# Fitting a minibinder to YabP

The starting design is a mostly helical minibinder of 86 residues that lies against both the strands and a helix of its target, the sporulation protein YabP from Eubacteriales. Every structure and binding outcome described here is computed, not measured.

Target sequence: MEDKIVNQKGHNIIMQDRQTLSITGVLDVLAFDEENVDVETEMGMLTIKGTELHVNKLNLEKKELEIEGEIESLIYHDGEAFTKKGNSFLGKLFK

Starting design: SLEEKLEELAKEAENGVYDFGLMNRILKENLSPEDRKEFKAILKELAKAESEEEVRELMRRIRRIVGEKILIALAPFPYFFYDRRQ

Predicted structure:
């Protein structure tokens, strides 16, 4: 078996000290507050639960998401679609 | 400078890159804790607004709190960003 340099294909999660998540294969962030981040990924809908959570950076071009806070759990929801909460109302108003 | 940071945010947002960390630092450096609390409350009210008049008034209040330059930089960000209190 040959271990190759991971070139970040697909969906990966790297967590450091339960305080930082770096996630690839991210298609969108559907909702977040300090206790939950709902993420659409290439492998399904993912909910991240914790405390003092915040999204640090979202790069939709590279499909990368950085989250910081106190991480408690990561839960995938097979076969379910999340409704994107909130809206782009603020964005529509400035267009 | 503030203007350089805002220009960077806008350029990145054009390419689908949303640096919430930098935006939150800008808000923390330019708004008092009380103003950040009011800003967050106004965002909650915007989510519930039912008329253009209500939205326009809430946007005027935001502009008074954050200023024109920051308000323009906020426009491309997803409404869901919630400023963490720090």
């Amino acid at each position: 078996m040959e271990d190759k340099i991971v070139n970040q294909k697909g969906h990966n999660i790297i967590m450091q000290d339960r305080q930082t998540l770096s996630i690839t294969g991210v298609l969108d962030v559907l909702a977040f507050d300090e206790e939950n981040v709902d993420v659409e990924t290439e492998m399904g809908m993912l909910t991240i639960k914790g405390t003092e959570l915040h999204v640090n950076k979202l790069n939709l071009e590279k499909k990368e998401l950085e989250i910081e806070g106190e991480i408690e759990s990561l839960i995938y929801h097979d076969g379910e679609a999340f409704t994107k909460k909130g809206n782009s109302f603020l964005g529509k108003l400035f267009k | 400078s503030l203007e350089e940071k805002l220009e960077e945010l806008a350029k990145e947002a054009e390419n689908g890159v949303y640096d919430f960390g930098l935006m939150n630092r800008i808000l923390k450096e330019n708004l008092s804790p009380e103003d950040r609390k009011e800003f967050k409350a106004i965002l909650k009210e915007l989510a519930k607004a039912e008329s253009e008049e209500e939205v326009r008034e809430l946007m005027r209040r935001i502009r008074r709190i954050v200023g024109e330059k920051i308000l323009i930089a906020l426009a491309p960000f997803p409404y869901f960003f919630y400023d963490r209190r720090q």

The binder's stretch from Gly16 to Gly21 forms backbone hydrogen bonds with target Asn56, Leu58 and Leu60. Within it, Tyr18 lies against target Leu58 and Leu60, and Phe20 against target Phe32, Val55 and Asn56. Binder Val55, Met59, Leu71 and Ala75 cover the target's helical Phe89, Leu90, Leu93 and Phe94, while Tyr82, in the binder's tail, meets target Phe32 and Asp33.

Each mutant is made from the baseline, the best design so far, and compared with it. Residues are the binder's unless assigned to the target.

## The helices and their surroundings

If the baseline acquires F80M+R85K, which way does binding move? Probably nowhere, so the baseline stays. In the fifth helix, Met80 grazes target Phe32 as the phenylalanine does, and also brushes target Leu90. Tail position 85 finds no lasting partner with either side chain, although Tyr82 gains contact with target Lys85.

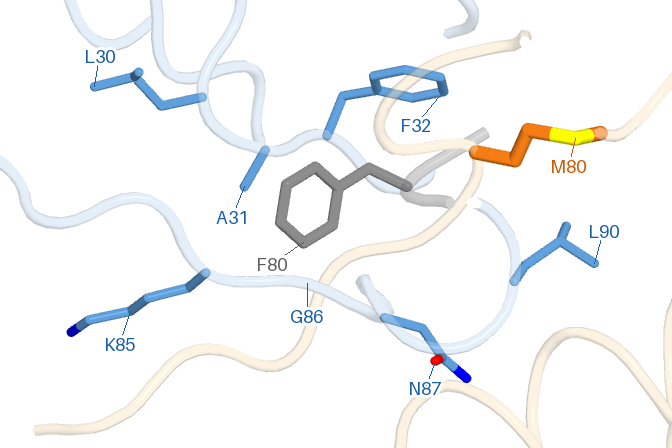
F80M, with the old side chain gray, the new one orange, and target residues including Phe32 and Leu90 blue. In every panel, a dashed line is a polar contact in that particular model; the text follows the consensus of the predictions, so the two can differ.

How does F20T alter the interaction? It is predicted to diminish it greatly. Phe20, in the second helix, nestles against target Phe32, Val55 and Asn56, whereas the mutant cannot be placed reliably. A small, polar threonine probably cannot fill the space of the ring.

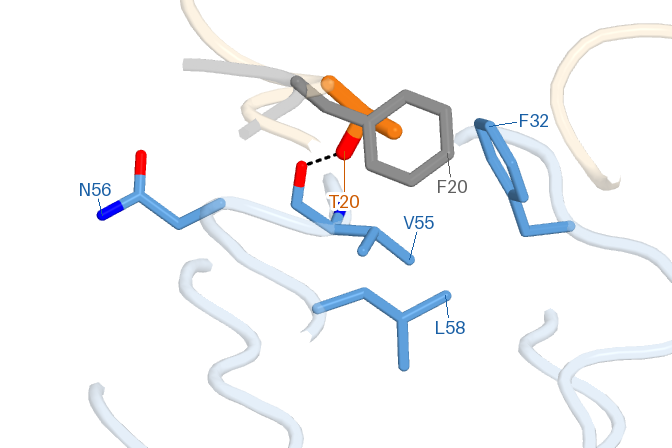
F20T beside target Phe32, Val55 and Asn56.

What would you expect Y79E to do to binding strength? The prediction is weaker binding. Tyr79, in the fifth helix, only skims target Gly86 and Asn87, yet glutamate leaves the binding mode uncertain. Such light contacts do not explain the loss.

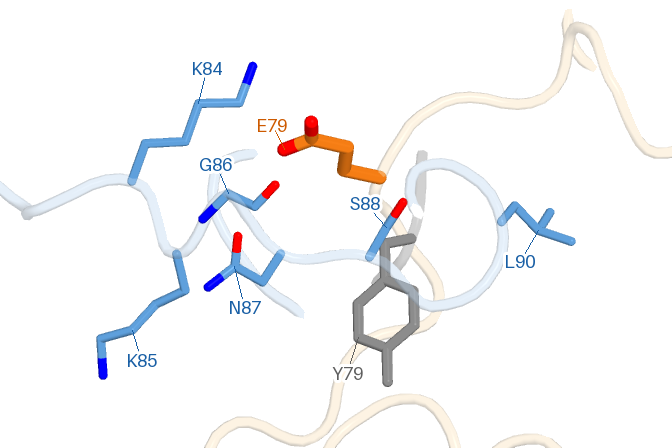
Y79E near target Gly86, Asn87 and Leu90.

Suppose the baseline takes on F80R: where does binding go? Downward, most likely. Phe80 has just a glancing contact with target Phe32, but with arginine no dependable arrangement emerges. Since methionine is tolerated, a charge may be unwelcome beside this nonpolar patch.

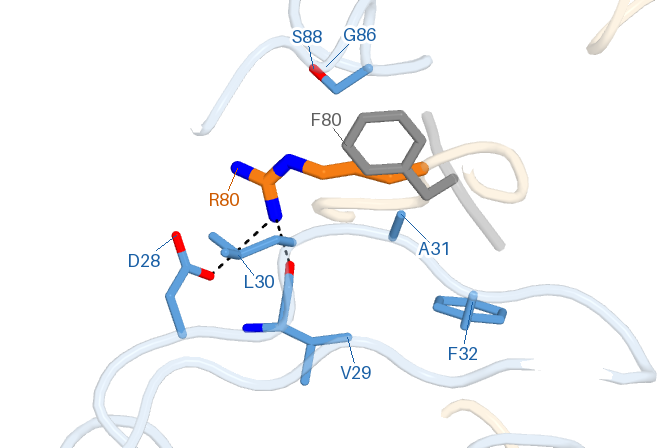
F80R near target Val29, Leu30 and Phe32.

What does M59V do to the interaction? It leaves the modelled strength about the same and is not kept. Met59, in the fourth helix, reaches target Leu90, Leu93 and Phe94. The shorter valine retains only target Leu93, and the binder shifts its seating.

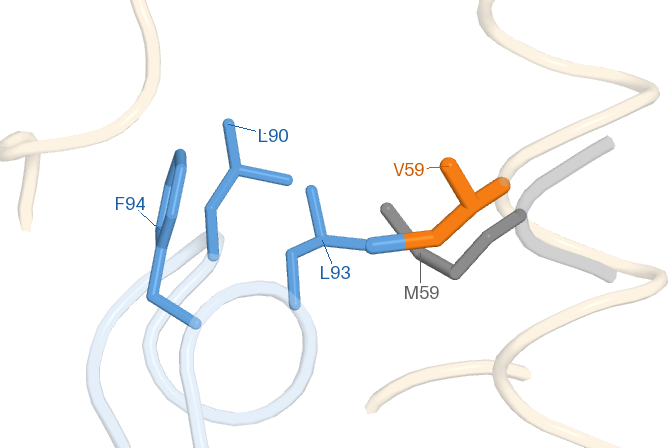
M59V facing target Leu90, Leu93 and Phe94.

What effect, if any, should N15D+F20L have? Binding is predicted to be far weaker. The baseline's Asn15, in the first helix, hardly reaches target Glu61, while Phe20 is well packed, and the mutant has no trustworthy placement. Losing the ring is the likelier cause, but the two replacements are not separated.

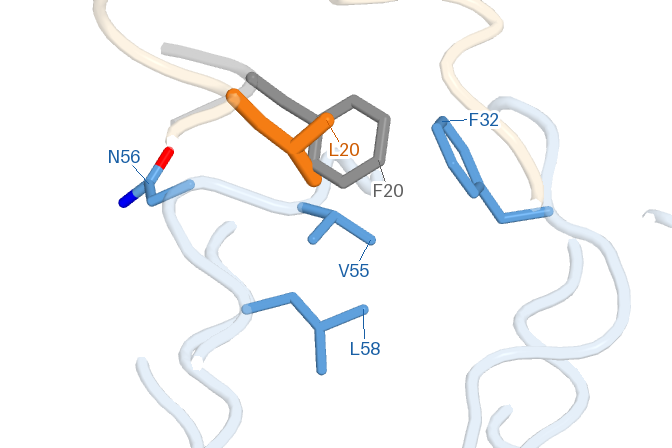
F20L beside target Phe32, Val55 and Asn56.

With R84K, which direction does binding take? It probably stays flat, and the baseline stands. In the tail, Arg84 has no stable partner, and lysine merely brushes target Asp33 and Glu34. The binder shifts and Phe20 loses its contact with target Phe32, at no apparent net cost.

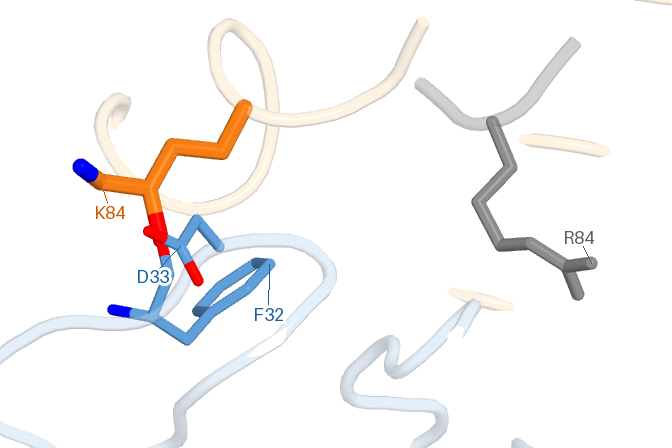
R84K near target Phe32 and Asp33, with the old binder laid onto the new pose.

How does M59L change the interaction? The prediction is essentially unaltered, so methionine stays. Like valine, leucine holds target Leu93 but not target Leu90 or Phe94. Meanwhile Leu46 gains target Phe89 and Phe80 gains target Val29. Position 59 seems to accept several hydrophobic shapes.

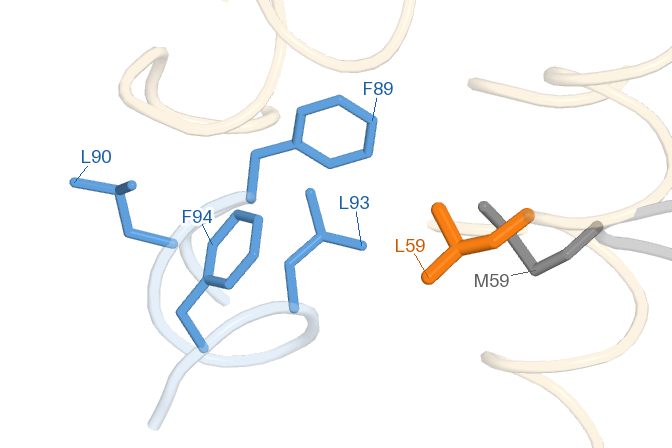
M59L facing target Phe89, Leu90, Leu93 and Phe94.

What do you expect from F20M? Much weaker binding is predicted. The packing against target Phe32, Val55 and Asn56 gives way to an uncertain placement. Methionine is sizeable and nonpolar, which suggests that this site also needs a flat, rigid shape.

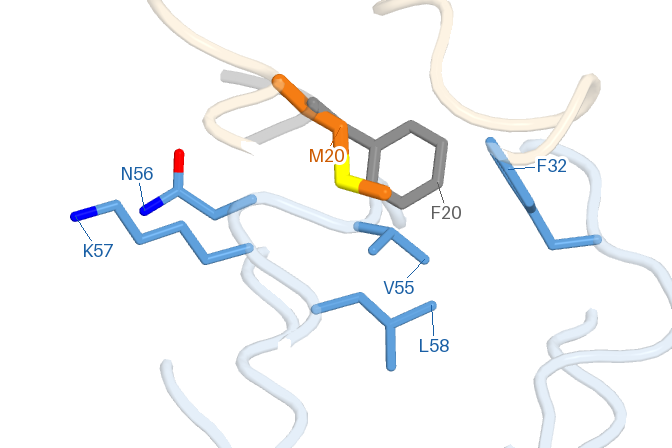
F20M among target Phe32, Val55, Asn56 and Leu58.

## The strand edge and the binder's C-terminal region

If G21N+R84Q is introduced, which way does binding move? Upward, most likely, and this mutant becomes the baseline. Asn21, in the second helix, keeps glycine's backbone hydrogen bond with target Asn56, now also rests against that residue, and hydrogen-bonds to target His54. Gln84 meets target Glu34, where arginine has no steady contact. Either replacement could be responsible.

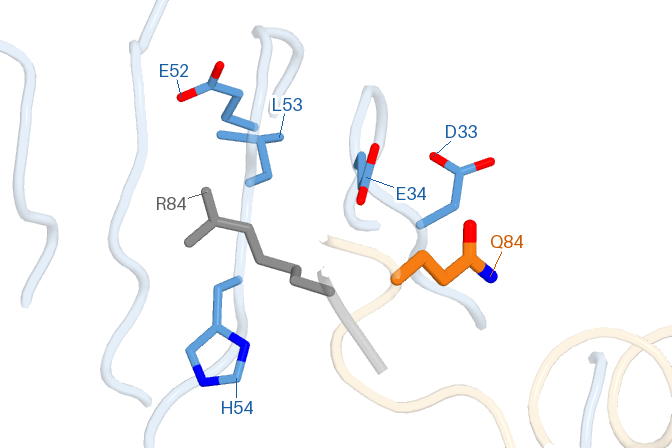
R84Q near target Asp33, Glu34 and His54.

How does P78L affect the interaction? It is predicted to enhance it, and Leu78 joins the baseline. Proline skims target Lys84, Gly86 and Asn87, whereas leucine skims target Leu90. The binder resettles, bringing Glu52 onto target Phe89, Phe80 onto target Leu58 and Tyr82 onto target Leu90. Asn21 loses its bond to target His54, and Tyr79 releases target Asp28 and Val29. With so little direct contact, the benefit may come from relieving the fifth helix of a proline.

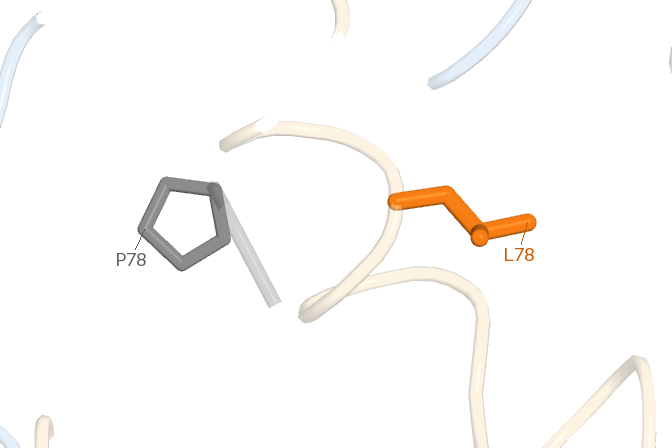
P78L, with the old binder laid onto the new pose and no target residue close enough to draw.

What should Y18W do to binding strength? It is expected to weaken it sharply. On the binder's strand, tryptophan keeps tyrosine's backbone bond to target Leu58 and its packing with target Leu58 and Leu60. Asp19 even gains a salt bridge to target Lys57. These contacts do not explain the loss, though the binder moves, perhaps to accommodate the larger ring.

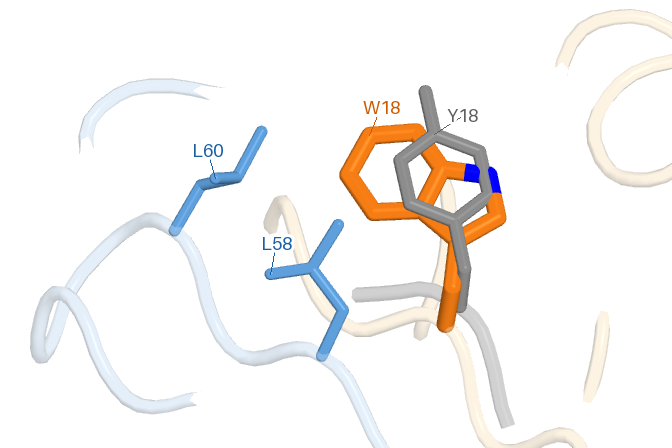
Y18W against target Leu58 and Leu60.

Where does binding go if the baseline acquires E12L? Probably downward. Glu12, in the first helix, lightly touches target Lys57, while leucine finds no regular partner. Tyr79 gains a hydrogen bond to the backbone of target Gly91, and Phe80 meets target Val29, but a lost attraction between opposite charges may outweigh these.

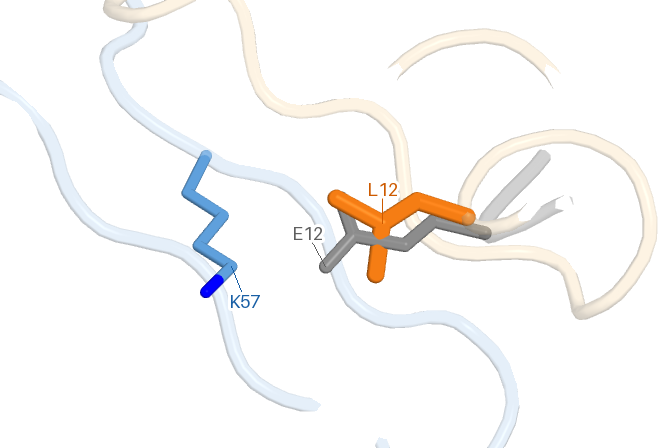
E12L near target Lys57.

How does the interaction respond to F20H? It is greatly diminished in the prediction. Where phenylalanine fits against target Phe32, Val55 and Asn56, histidine yields no convincing complex. Its ring is flat but smaller and more polar, so aromaticity alone appears insufficient.

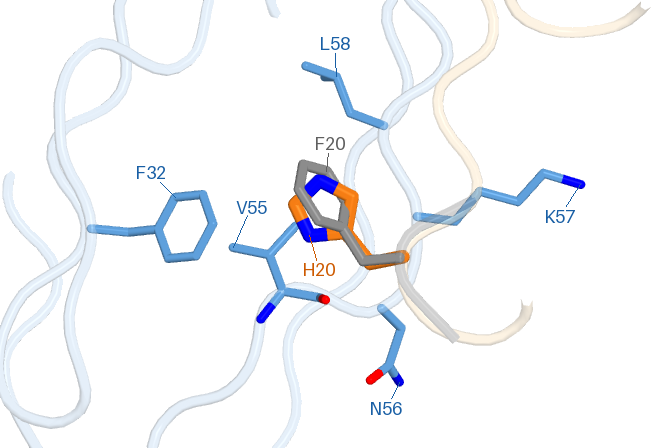
F20H beside target Phe32, Val55 and Asn56, with the mutant laid onto the earlier design's pose.

## The tail and the target's helix

What, if anything, would Y82N do to binding? Probably nothing, so tyrosine remains. Both side chains lie against target Asn87 and Leu90, and asparagine adds a hydrogen bond to the former. Tyr79 gains target Gly91 and Phe80 gains target Val29, while Tyr18 loses target Leu60. These changes may cancel out.

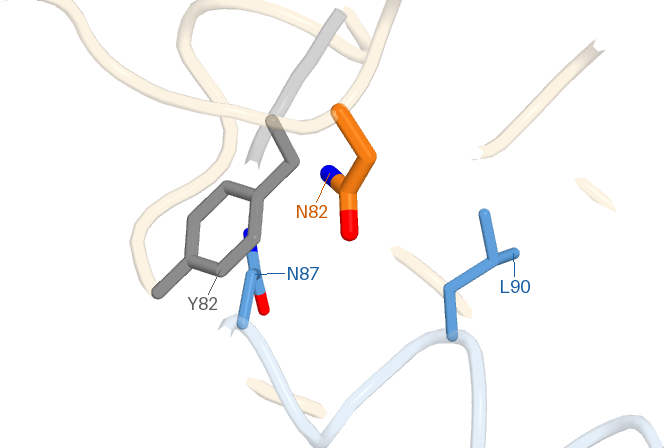
Y82N beside target Asn87 and Leu90.

Given Q84R, which way does binding move? Upward, most likely, and the restored arginine enters the baseline. Gln84 by now rests on target Leu30 and Ala31. Arginine forms a salt bridge with target Asp28, hydrogen-bonds to the backbone of target Val29, pairs its backbone with target Leu30 and Lys85, and lies against target Leu30 and Leu90. Arg85 and Gln86 engage target Asp38 and Thr83, respectively, while Asp19 leaves target Lys57. The same arginine is idle in the starting design, so its value probably depends on the tail's new position.

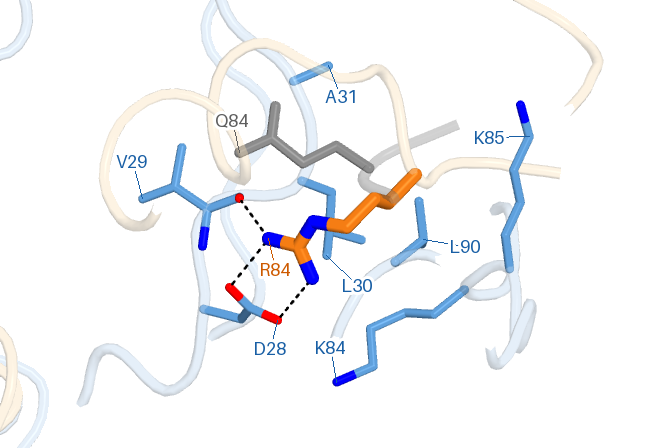
Q84R among target Asp28, Val29, Leu30 and Lys85.

How does R56M+P76W alter the interaction? It is predicted to weaken it greatly, so the baseline stays. Position 56, in the fourth helix, contacts target Leu93 either way. In the fifth helix, tryptophan loses proline's faint touch on target Phe94. Asp19 and Tyr82 gain target Lys57 and Asn87, respectively, but Tyr18 loses target Leu60, Val55 loses target Leu93, and Arg84 loses its backbone bond with target Leu30. This scattered loosening may explain the drop, though neither replacement can be singled out.

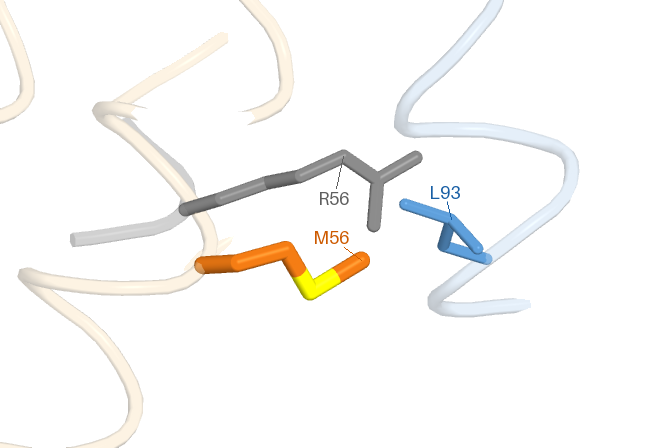
R56M beside target Leu93.

## The interface as a whole

The best design carries G21N+P78L, with position 84 back at arginine. It is predicted to bind far better than the start, with a confidently modelled interface.

Final design: SLEEKLEELAKEAENGVYDFNLMNRILKENLSPEDRKEFKAILKELAKAESEEEVRELMRRIRRIVGEKILIALAPFLYFFYDRRQ

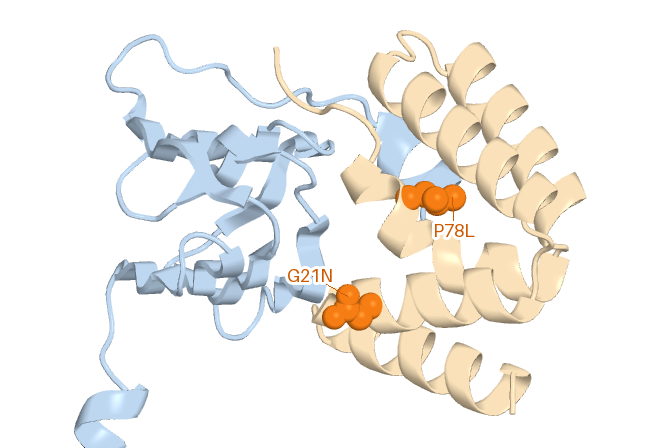
The final complex, with the target pale blue, the binder pale orange, and the side chains changed by G21N+P78L as orange spheres.

The predictions favor a binder that pairs its backbone with target Asn56, Leu58 and Leu60, presenting tyrosine at 18 and, above all, phenylalanine at 20. They favor hydrophobic cover for the target's helix from Leu46, Val55, Met59, Ala75, Leu78 and Tyr79. With Asn21 and Leu78 in place, they also favor a positively charged tail, where Arg84 and Arg85 form salt bridges with target Asp28 and Asp38.

Position 59 tolerates valine or leucine, and position 82 asparagine, in the designs where these are tried. The predictions argue against smaller, more polar or more flexible side chains at 20, tryptophan at 18, leucine in place of Glu12, glutamate at 79, arginine at 80, and the pair R56M+P76W.